# Fitting a nanobody to the Lys50 loop and neighboring helices of CP97

The target is CP97 from Pseudomonas; the sequence shown may be one domain of it. The binder is a nanobody of 124 residues, numbered sequentially along the chain. Structures and outcomes alike are computed, and no laboratory measurement stands behind any statement here about binding.

Target sequence: MNIDDDIYVPRLLAEGHLPEGRTLRDYFIAHAPAEPQGWFQPRMPEEPLKKFGGDNGVEYSTFREAKEAGSNSFTQLNVEETENWKREFDKQRYVQWPLAWADAILEARRAATAGKKTPT

The site combines a loop with neighboring helices. The loop carries acidic Glu46 and Glu47, then Leu49, Lys50 and Phe52. The helices contribute Phe63, Trp85, Lys86, Phe89 and Arg93. A binder therefore meets both charges and greasy patches within a small area.

Starting binder sequence: EVQLVESGGGLVRAGGSLRLSCAASLRNGDFWRYTFGWFRQDPGKEREFVAAIGWRSSSTSYPDSVKGRFTISKDNARNAVYLQMNNLKPEDTAVYYCAVTDERSYVKEDYEYWGQGTQVTVSS

Modelled complex:
Amino acid sequence: MNIDDDIYVPRLLAEGHLPEGRTLRDYFIAHAPAEPQGWFQPRMPEEPLKKFGGDNGVEYSTFREAKEAGSNSFTQLNVEETENWKREFDKQRYVQWPLAWADAILEARRAATAGKKTPT
Amino acid sequence: EVQLVESGGGLVRAGGSLRLSCAASLRNGDFWRYTFGWFRQDPGKEREFVAAIGWRSSSTSYPDSVKGRFTISKDNARNAVYLQMNNLKPEDTAVYYCAVTDERSYVKEDYEYWGQGTQVTVSS
């Protein structure tokens, strides 16, 4: 088959950099497992703590404190903030996963070749 | 599909210490999504928040009534959560429950899965 060589293995100018475009990293990204593995943690801002308040919107630490202050309710005040964070987390877990997978493989490859010869 | 099993309860004298354990199993092993909490309940009363830890962040939360005396921790290798209870008082006597939620929260209504509970009794 006369196929142009679509070579994913980079030709190093100095350290294995790909001058012609496609990289081995790109290959591993494209072939990452669809489902993120349990060890992967996406980079995210800190999750906001749920805040709860009474009838007047004043924040309390417990339902008992709200009742003692005369409130008939104890409900979450920052629903939109916490739900937005959770949606973003779910998205980022899938978006960042192929990159993390590729990096893990490249690190394993580097460790395996370092045991034989230092490339620098 | 989540199972939580508490252990380590028992009888202890005031001023003593106990360590509670919560062994957790999840079908998919996706512990990173969850917050684990400890709650306690006197007979005839509602369950009361005691401590929580986020699996991913390891952030902890405590009410003032136990702050400085109780410490929640986790062991990733054993999929376990612990509650170290020091300087125990008779008012700490209760059934202690392990619970899990996918929220960062201190209210019982947000916790979806619960263990069966373990009795802690503090005698004077």

In the starting model, CDR1 residue Trp32 lies against target Gln41, Phe89 and Arg93, and CDR2 residue Arg56 covers Phe89. CDR3 does most of the work: Glu103 and Asp110 form salt bridges with Lys50, Glu103 also pairs with Lys86, Arg104 pairs with Glu46, and Tyr106 and Val107 reach Phe52. Each step below is compared with the working design, the best so far.

## Step 1: Trp32→Ser + Arg104→Tyr + Tyr106→Phe

This triple substitution is inferior by the score, so the starting binder remains the working design. Before the change, Trp32 covers Gln41, Phe89 and Arg93; Arg104 pairs with Glu46 and lies along Glu47 and Leu49; and Tyr106 touches Leu49, Phe52 and Ser61 while its side chain hydrogen-bonds to the backbone of Tyr60. The variant has no reliable modelled placement, so its own contacts cannot be read. Losing the broad aromatic surface at 32 may contribute, but the three effects are not separated.

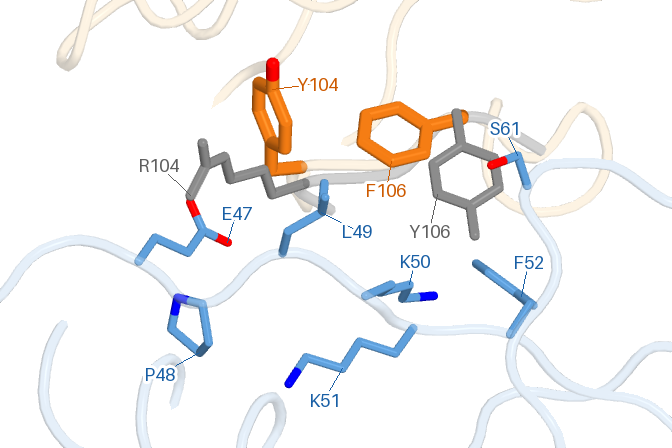
Binder substitutions Arg104→Tyr and Tyr106→Phe, laid onto the earlier pose near target Glu47, Leu49, Lys50 and Phe52, with old side chains gray, new ones orange and target residues blue. Throughout, dashed lines are the polar contacts of just the one model drawn; the text counts only contacts that most of the models share.

## Step 2: Tyr106→Asn

This single CDR3 substitution scores above the starting binder and is carried forward. Tyr106 touches target Leu49, Phe52 and Ser61 and hydrogen-bonds to the backbone of Tyr60; Asn106 keeps only Leu49. Nearby, Glu103 loses its salt bridge with Lys50. On contacts alone this looks like a loss, so the listed interactions do not explain the gain.

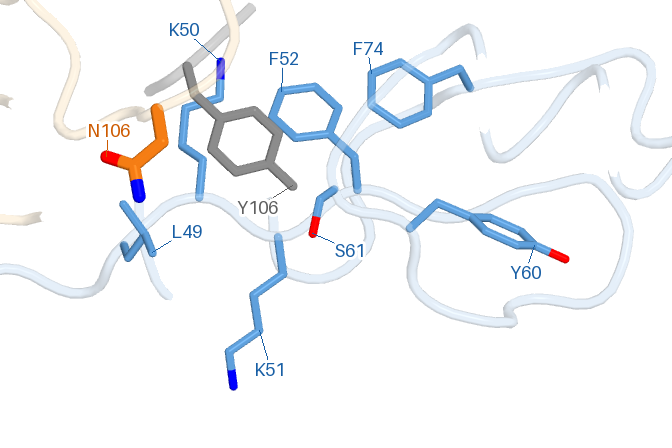
Binder Tyr106→Asn beside target Leu49, Phe52, Tyr60 and Ser61.

## Step 3: Arg56→Lys + Arg104→His + Asp110→Asn

Together these are expected to reduce affinity by a large margin, and the working design stays as it is. In that design, Arg56 forms a salt bridge with target Glu47 and covers Trp85 and Phe89, Arg104 pairs with Glu46, and Asp110 pairs with Lys50 while also touching Phe52. The variant cannot be placed with confidence. Asn110 has no charge to offer Lys50, a plausible part of the problem, though the group does not isolate it.

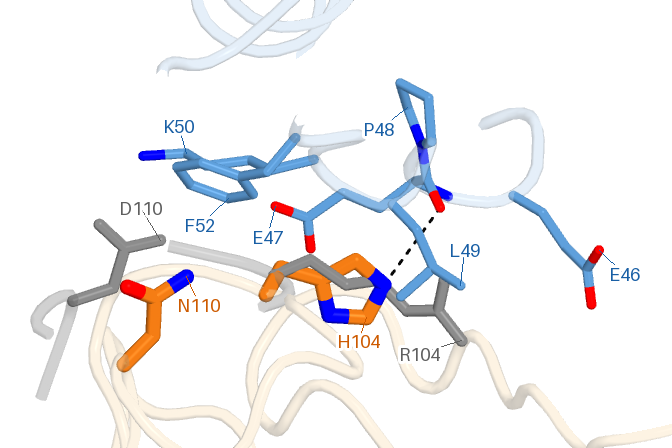
Binder Arg104→His and Asp110→Asn near target Glu46, Glu47, Leu49 and Lys50.

## Step 4: Asn106→Asp

The change scores far below the working design and is not kept. Asn106 rests on target Leu49, a hydrophobic neighbor. Asp is close to Asn in size but carries a negative charge, and the model finds no dependable pose for it. The likely inference is that a full charge suits this spot beside leucine poorly, where a neutral polar group is tolerated.

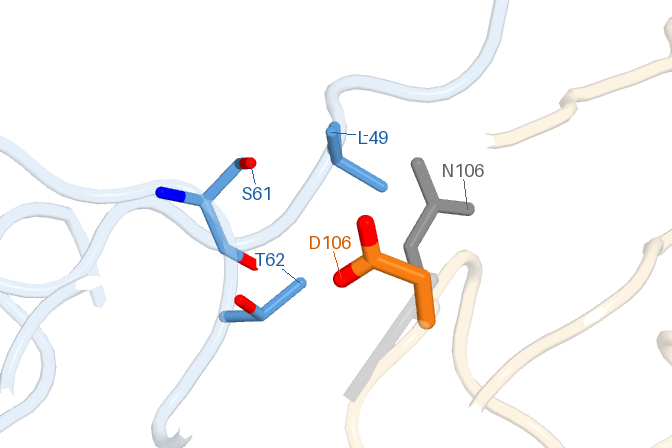
Binder Asn106→Asp near target Leu49, Ser61 and Thr62.

## Step 5: Glu103→Gln

By the score, this substitution is greatly inferior, and Glu103 stays. Glu103 lies against target Lys50 and forms a salt bridge with Lys86. Gln is similar in size but neutral, so it cannot maintain that ionic pairing. This probably matters, although the variant's uncertain placement leaves its actual contacts unknown.

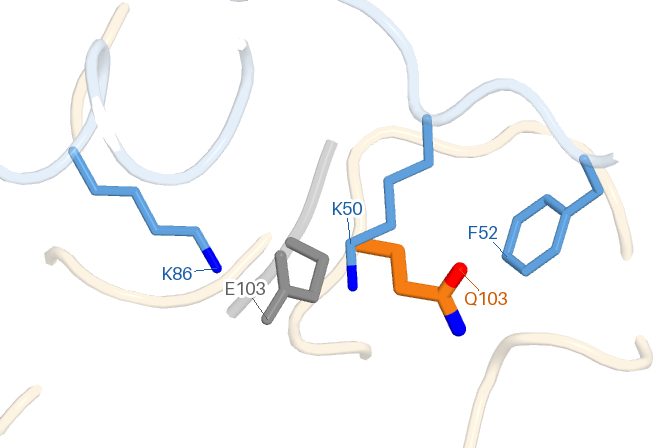
Binder Glu103→Gln near target Lys50, Phe52 and Lys86.

## Step 6: Ser105→Asn

Asn at 105 is expected to reduce affinity strongly, so the working design is unchanged. Ser105 sits in CDR3 against target Lys50. Both side chains are polar, but Asn is larger, and crowding is a reasonable inference. No trustworthy pose exists to confirm it.

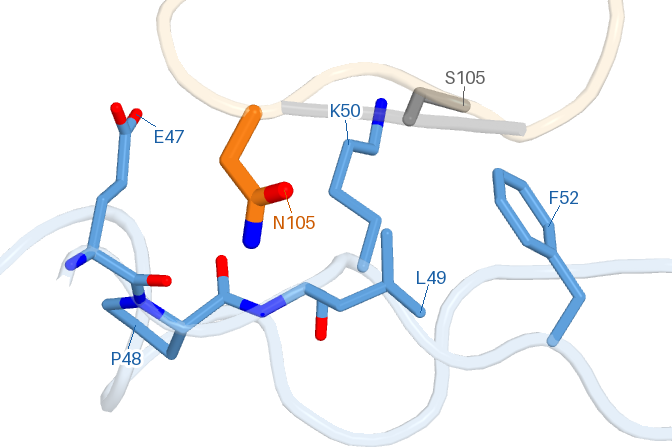
Binder Ser105→Asn, laid onto the earlier pose near target Glu47, Leu49, Lys50 and Phe52.

## Step 7: Ser105→Arg + Glu109→Asn + Asp110→Ser

The combination falls far below the working design and is dropped. Ser105 lies on target Lys50, Glu109 only grazes Phe63, and Asp110 combines a salt bridge to Lys50 with contact to Phe52. The substitutions put a positive charge at 105 and remove a negative one at 110, both likely unfavorable near Lys50. The model gives no firm placement, and the three contributions remain entangled.

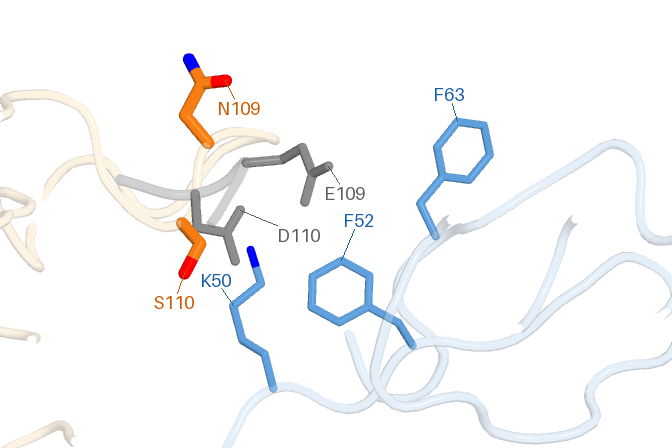
Binder Glu109→Asn and Asp110→Ser, laid onto the earlier pose near target Lys50, Phe52 and Phe63.

## Step 8: Trp32→Asp + Ser59→Asn + Asn106→Leu

This set is inferior by the score, and by a wide margin; none of it is retained. In the working design, Trp32 covers target Gly38 and Arg93, Ser59 makes only slight contact with Glu46, and Asn106 rests on Leu49. Asp32 could in principle attract Arg93, but it gives up the aromatic surface, which may cost more. The pose is unreliable, and no single substitution can be blamed.

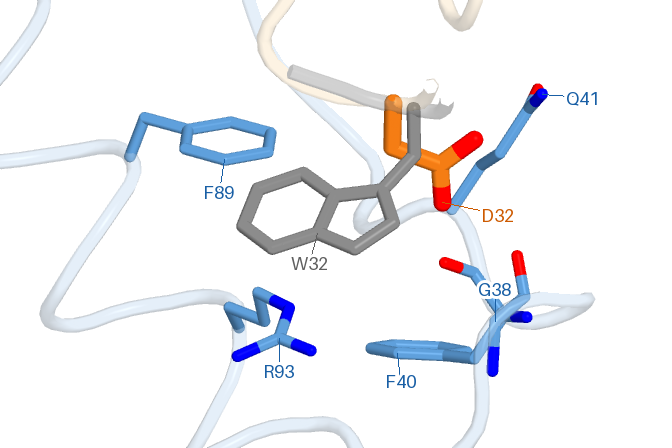
Binder Trp32→Asp, laid onto the earlier pose near target Gly38, Gln41, Phe89 and Arg93.

## Step 9: Trp32→Tyr + Gly54→Pro + Arg104→Tyr

These three together score above the working design and are all carried forward. Tyr32 keeps an aromatic ring on target Arg93 and now covers Phe89. Pro54 touches Glu47, where Gly54 had no steady contact. Tyr104 gives up the salt bridge with Glu46 but covers Glu47, Pro48 and Leu49, and the backbone-to-backbone hydrogen bond with Lys50 survives. Ser57 and Ser59 also gain hydrogen bonds to Glu47, the latter to its backbone, while Asp110 no longer lies against Lys50. Added nonpolar and aromatic surface may explain the gain, but credit belongs to the group.

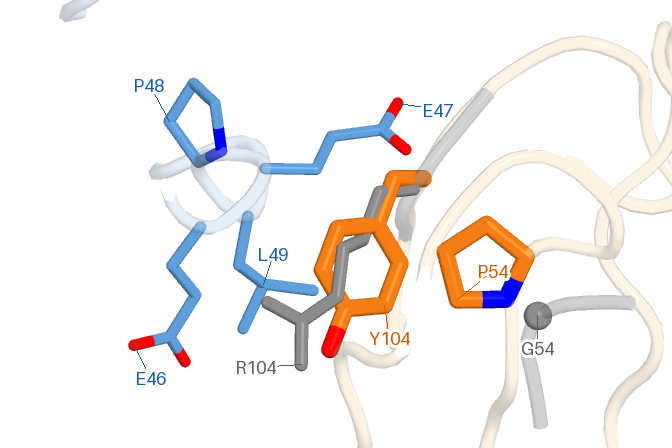
Binder Gly54→Pro and Arg104→Tyr near target Glu46, Glu47, Pro48 and Leu49.

## Step 10: Pro54→Leu + Ser59→Asn + Tyr104→Ala

The trio is expected to reduce affinity, and the working design stands. Leu54 keeps target Glu47 and adds Leu49. Asn59 trades a hydrogen bond to the backbone of Glu47 for contact with Glu46. Ala104 retains Glu47, Leu49 and the backbone bond with Lys50 but loses Pro48. Binder residues Ser61 and Asn106 also lose their contact with Leu49. The smaller side chain at 104 probably covers less of the loop, though its share of the loss is not isolated.

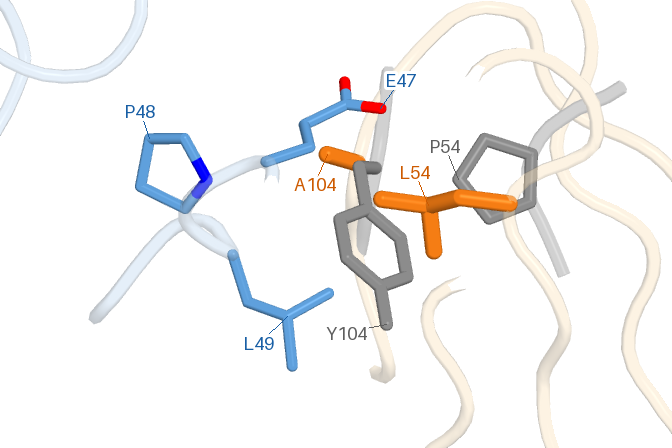
Binder Pro54→Leu and Tyr104→Ala near target Glu47, Pro48 and Leu49.

## Step 11: Trp55→Gly + Glu103→Tyr + Lys108→Glu

By the score this combination is superior, and all three substitutions enter the working design. Glu103 touches target Lys50 and pairs with Lys86; Tyr103 exchanges that salt bridge for a wider footprint on Lys50, Thr82, Glu83 and Lys86. Position 55 merely grazes Gln41 before and after, and position 108 has no steady contact either way. Elsewhere, the Asn76 side chain gains a hydrogen bond to the backbone of Gly38 and Ser105 regains Lys50, while Ser61 loses Leu49 and Arg56 comes near like-charged Lys86. The broad aromatic surface at 103 may compensate for the lost charge pairing, but the group does not prove it.

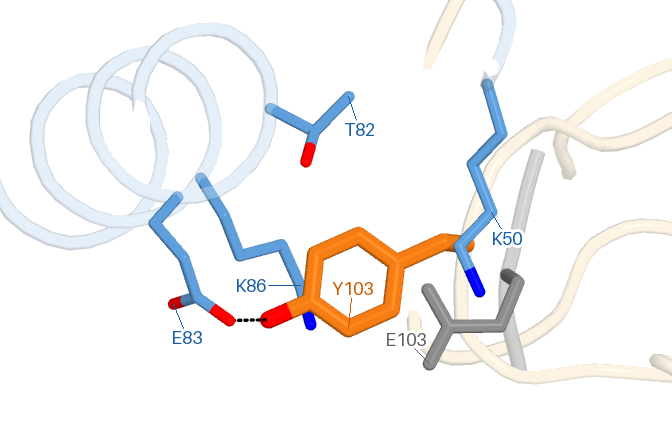
Binder Glu103→Tyr near target Lys50, Thr82, Glu83 and Lys86.

## Step 12: Asn28→Thr + Gly29→Ser + Tyr103→Asp

The result is essentially level with the working design, which is kept. Asp103 replaces broad contact with salt bridges to target Lys50 and Lys86, and it no longer touches Thr82 or Glu83. Position 28 has no steady contact in either version; position 29 loses a slight touch on Gly38 and Arg93. Arg56 is no longer close to Lys86, but Ser105 and Asp110 lose their packing against Lys50. Charge pairing plausibly offsets the smaller surface at 103.

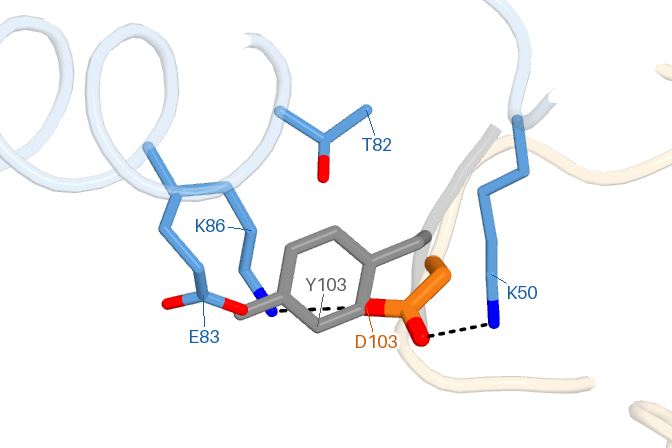
Binder Tyr103→Asp near target Lys50, Thr82, Glu83 and Lys86.

## Step 13: Gly29→Ser + Tyr103→Asp + Asn106→Tyr

Again the score barely distinguishes the variant from the working design, and the substitutions are not adopted. Asp103 repeats its salt bridges with target Lys50 and Lys86. Tyr106 touches Leu49, Phe52 and Ser61, and its side chain hydrogen-bonds to Glu59 and to the backbones of Phe52 and Tyr60. Against that, Asn76 loses its bond to Gly38 and Asp110 its packing on Lys50. The extra contacts at 106 bring no visible advantage, and the contact changes do not settle why.

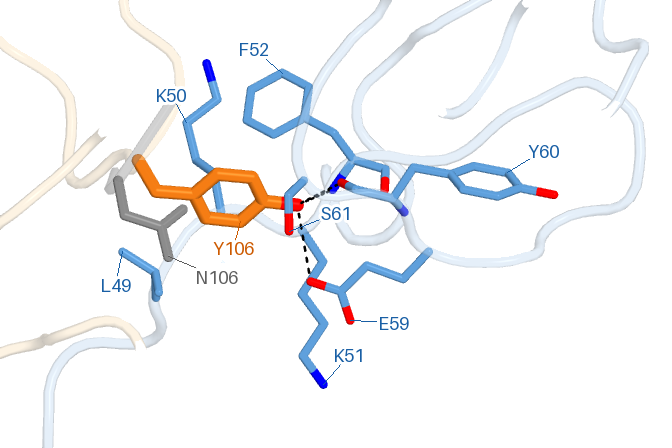
Binder Asn106→Tyr near target Leu49, Phe52, Glu59, Tyr60 and Ser61.

## Step 14: Tyr32→Phe + Ser59→Arg + Ser105→Arg

This variant scores far below the working design and is set aside. Tyr32 covers target Phe89 and Arg93 and hydrogen-bonds to Arg93; Ser59 bonds to the backbone of Glu47; Ser105 lies against Lys50. Phe32 keeps the ring but lacks the hydroxyl, and Arg105 brings positive charge toward Lys50. Either could hurt, yet the combination and its uncertain pose prevent a firm assignment.

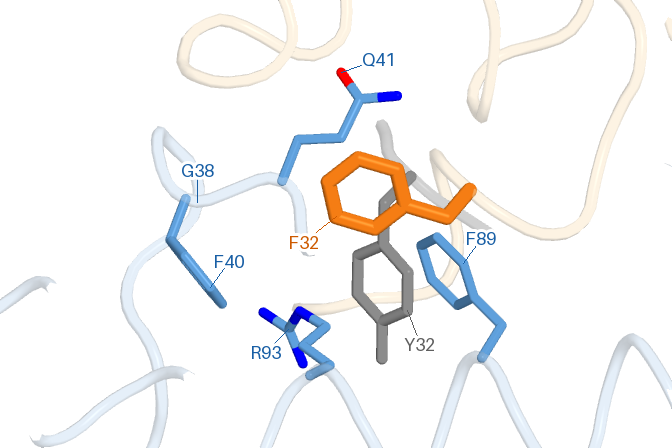
Binder Tyr32→Phe near target Gly38, Gln41, Phe89 and Arg93.

## Step 15: Gly29→Arg + Ser57→Asn + Asn106→Asp

Affinity is expected to drop sharply with this set, so the working design is retained. Gly29 lightly touches target Gly38 and Arg93, Ser57 hydrogen-bonds to Glu47, and Asn106 rests on Leu49. Asp106 also fared badly alone in an earlier background, making it a reasonable suspect. With no confident placement, the contributions of Arg29 and Asn57 stay unknown.

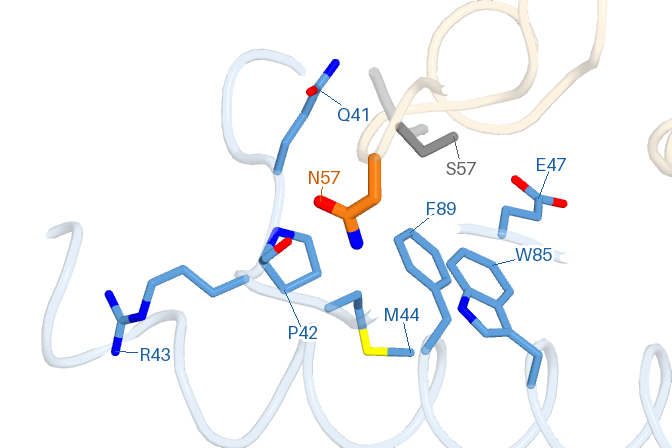
Binder Ser57→Asn, laid onto the earlier pose near target Gln41, Glu47, Trp85 and Phe89.

## The resulting design

The best design is the one established at Step 11. It scores far above the starting binder, and its modelled interface carries moderate confidence.

Final binder sequence: EVQLVESGGGLVRAGGSLRLSCAASLRNGDFYRYTFGWFRQDPGKEREFVAAIPGRSSSTSYPDSVKGRFTISKDNARNAVYLQMNNLKPEDTAVYYCAVTDYYSNVEEDYEYWGQGTQVTVSS

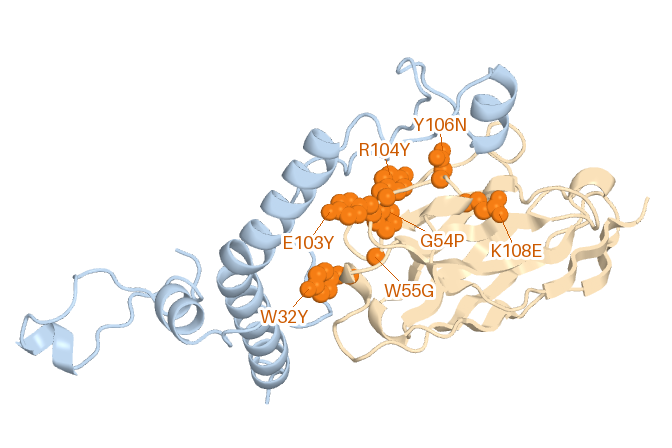
The whole final complex, with the target pale blue, the binder pale orange and side chains that differ from the start shown as orange spheres.

## What this target wants from a binder

The predictions favor a CDR3 that follows the target's Glu47–Phe52 loop. At 103, they accept either a broad aromatic or an acidic side chain facing Lys50 and Lys86; neutral Gln fails alone. Tyr at 104 suits Glu47 and Leu49 within the best design, while His and Ala appear only in losing groups. At 105, small Ser is preferred: Asn fails alone, and Arg appears in two losing groups. At 106, Asn beats Tyr in the one direct comparison, while Asp should be avoided. Asp110 is worth keeping for its salt bridge with Lys50, though its replacements were tested only in groups.

Around CDR3, the predictions favor an aromatic residue at 32 against Phe89 and Arg93, with Tyr the best supported. Arg56 matches both the charge of Glu47 and the aromatic surfaces of Trp85 and Phe89. Pro54, Ser57 and Ser59 complete the contact with Glu47, but evidence for each comes from combinations. The broader caution is that more contacts do not guarantee a better score, as position 106 shows; substitutions there and in the mixed groups deserve testing one at a time.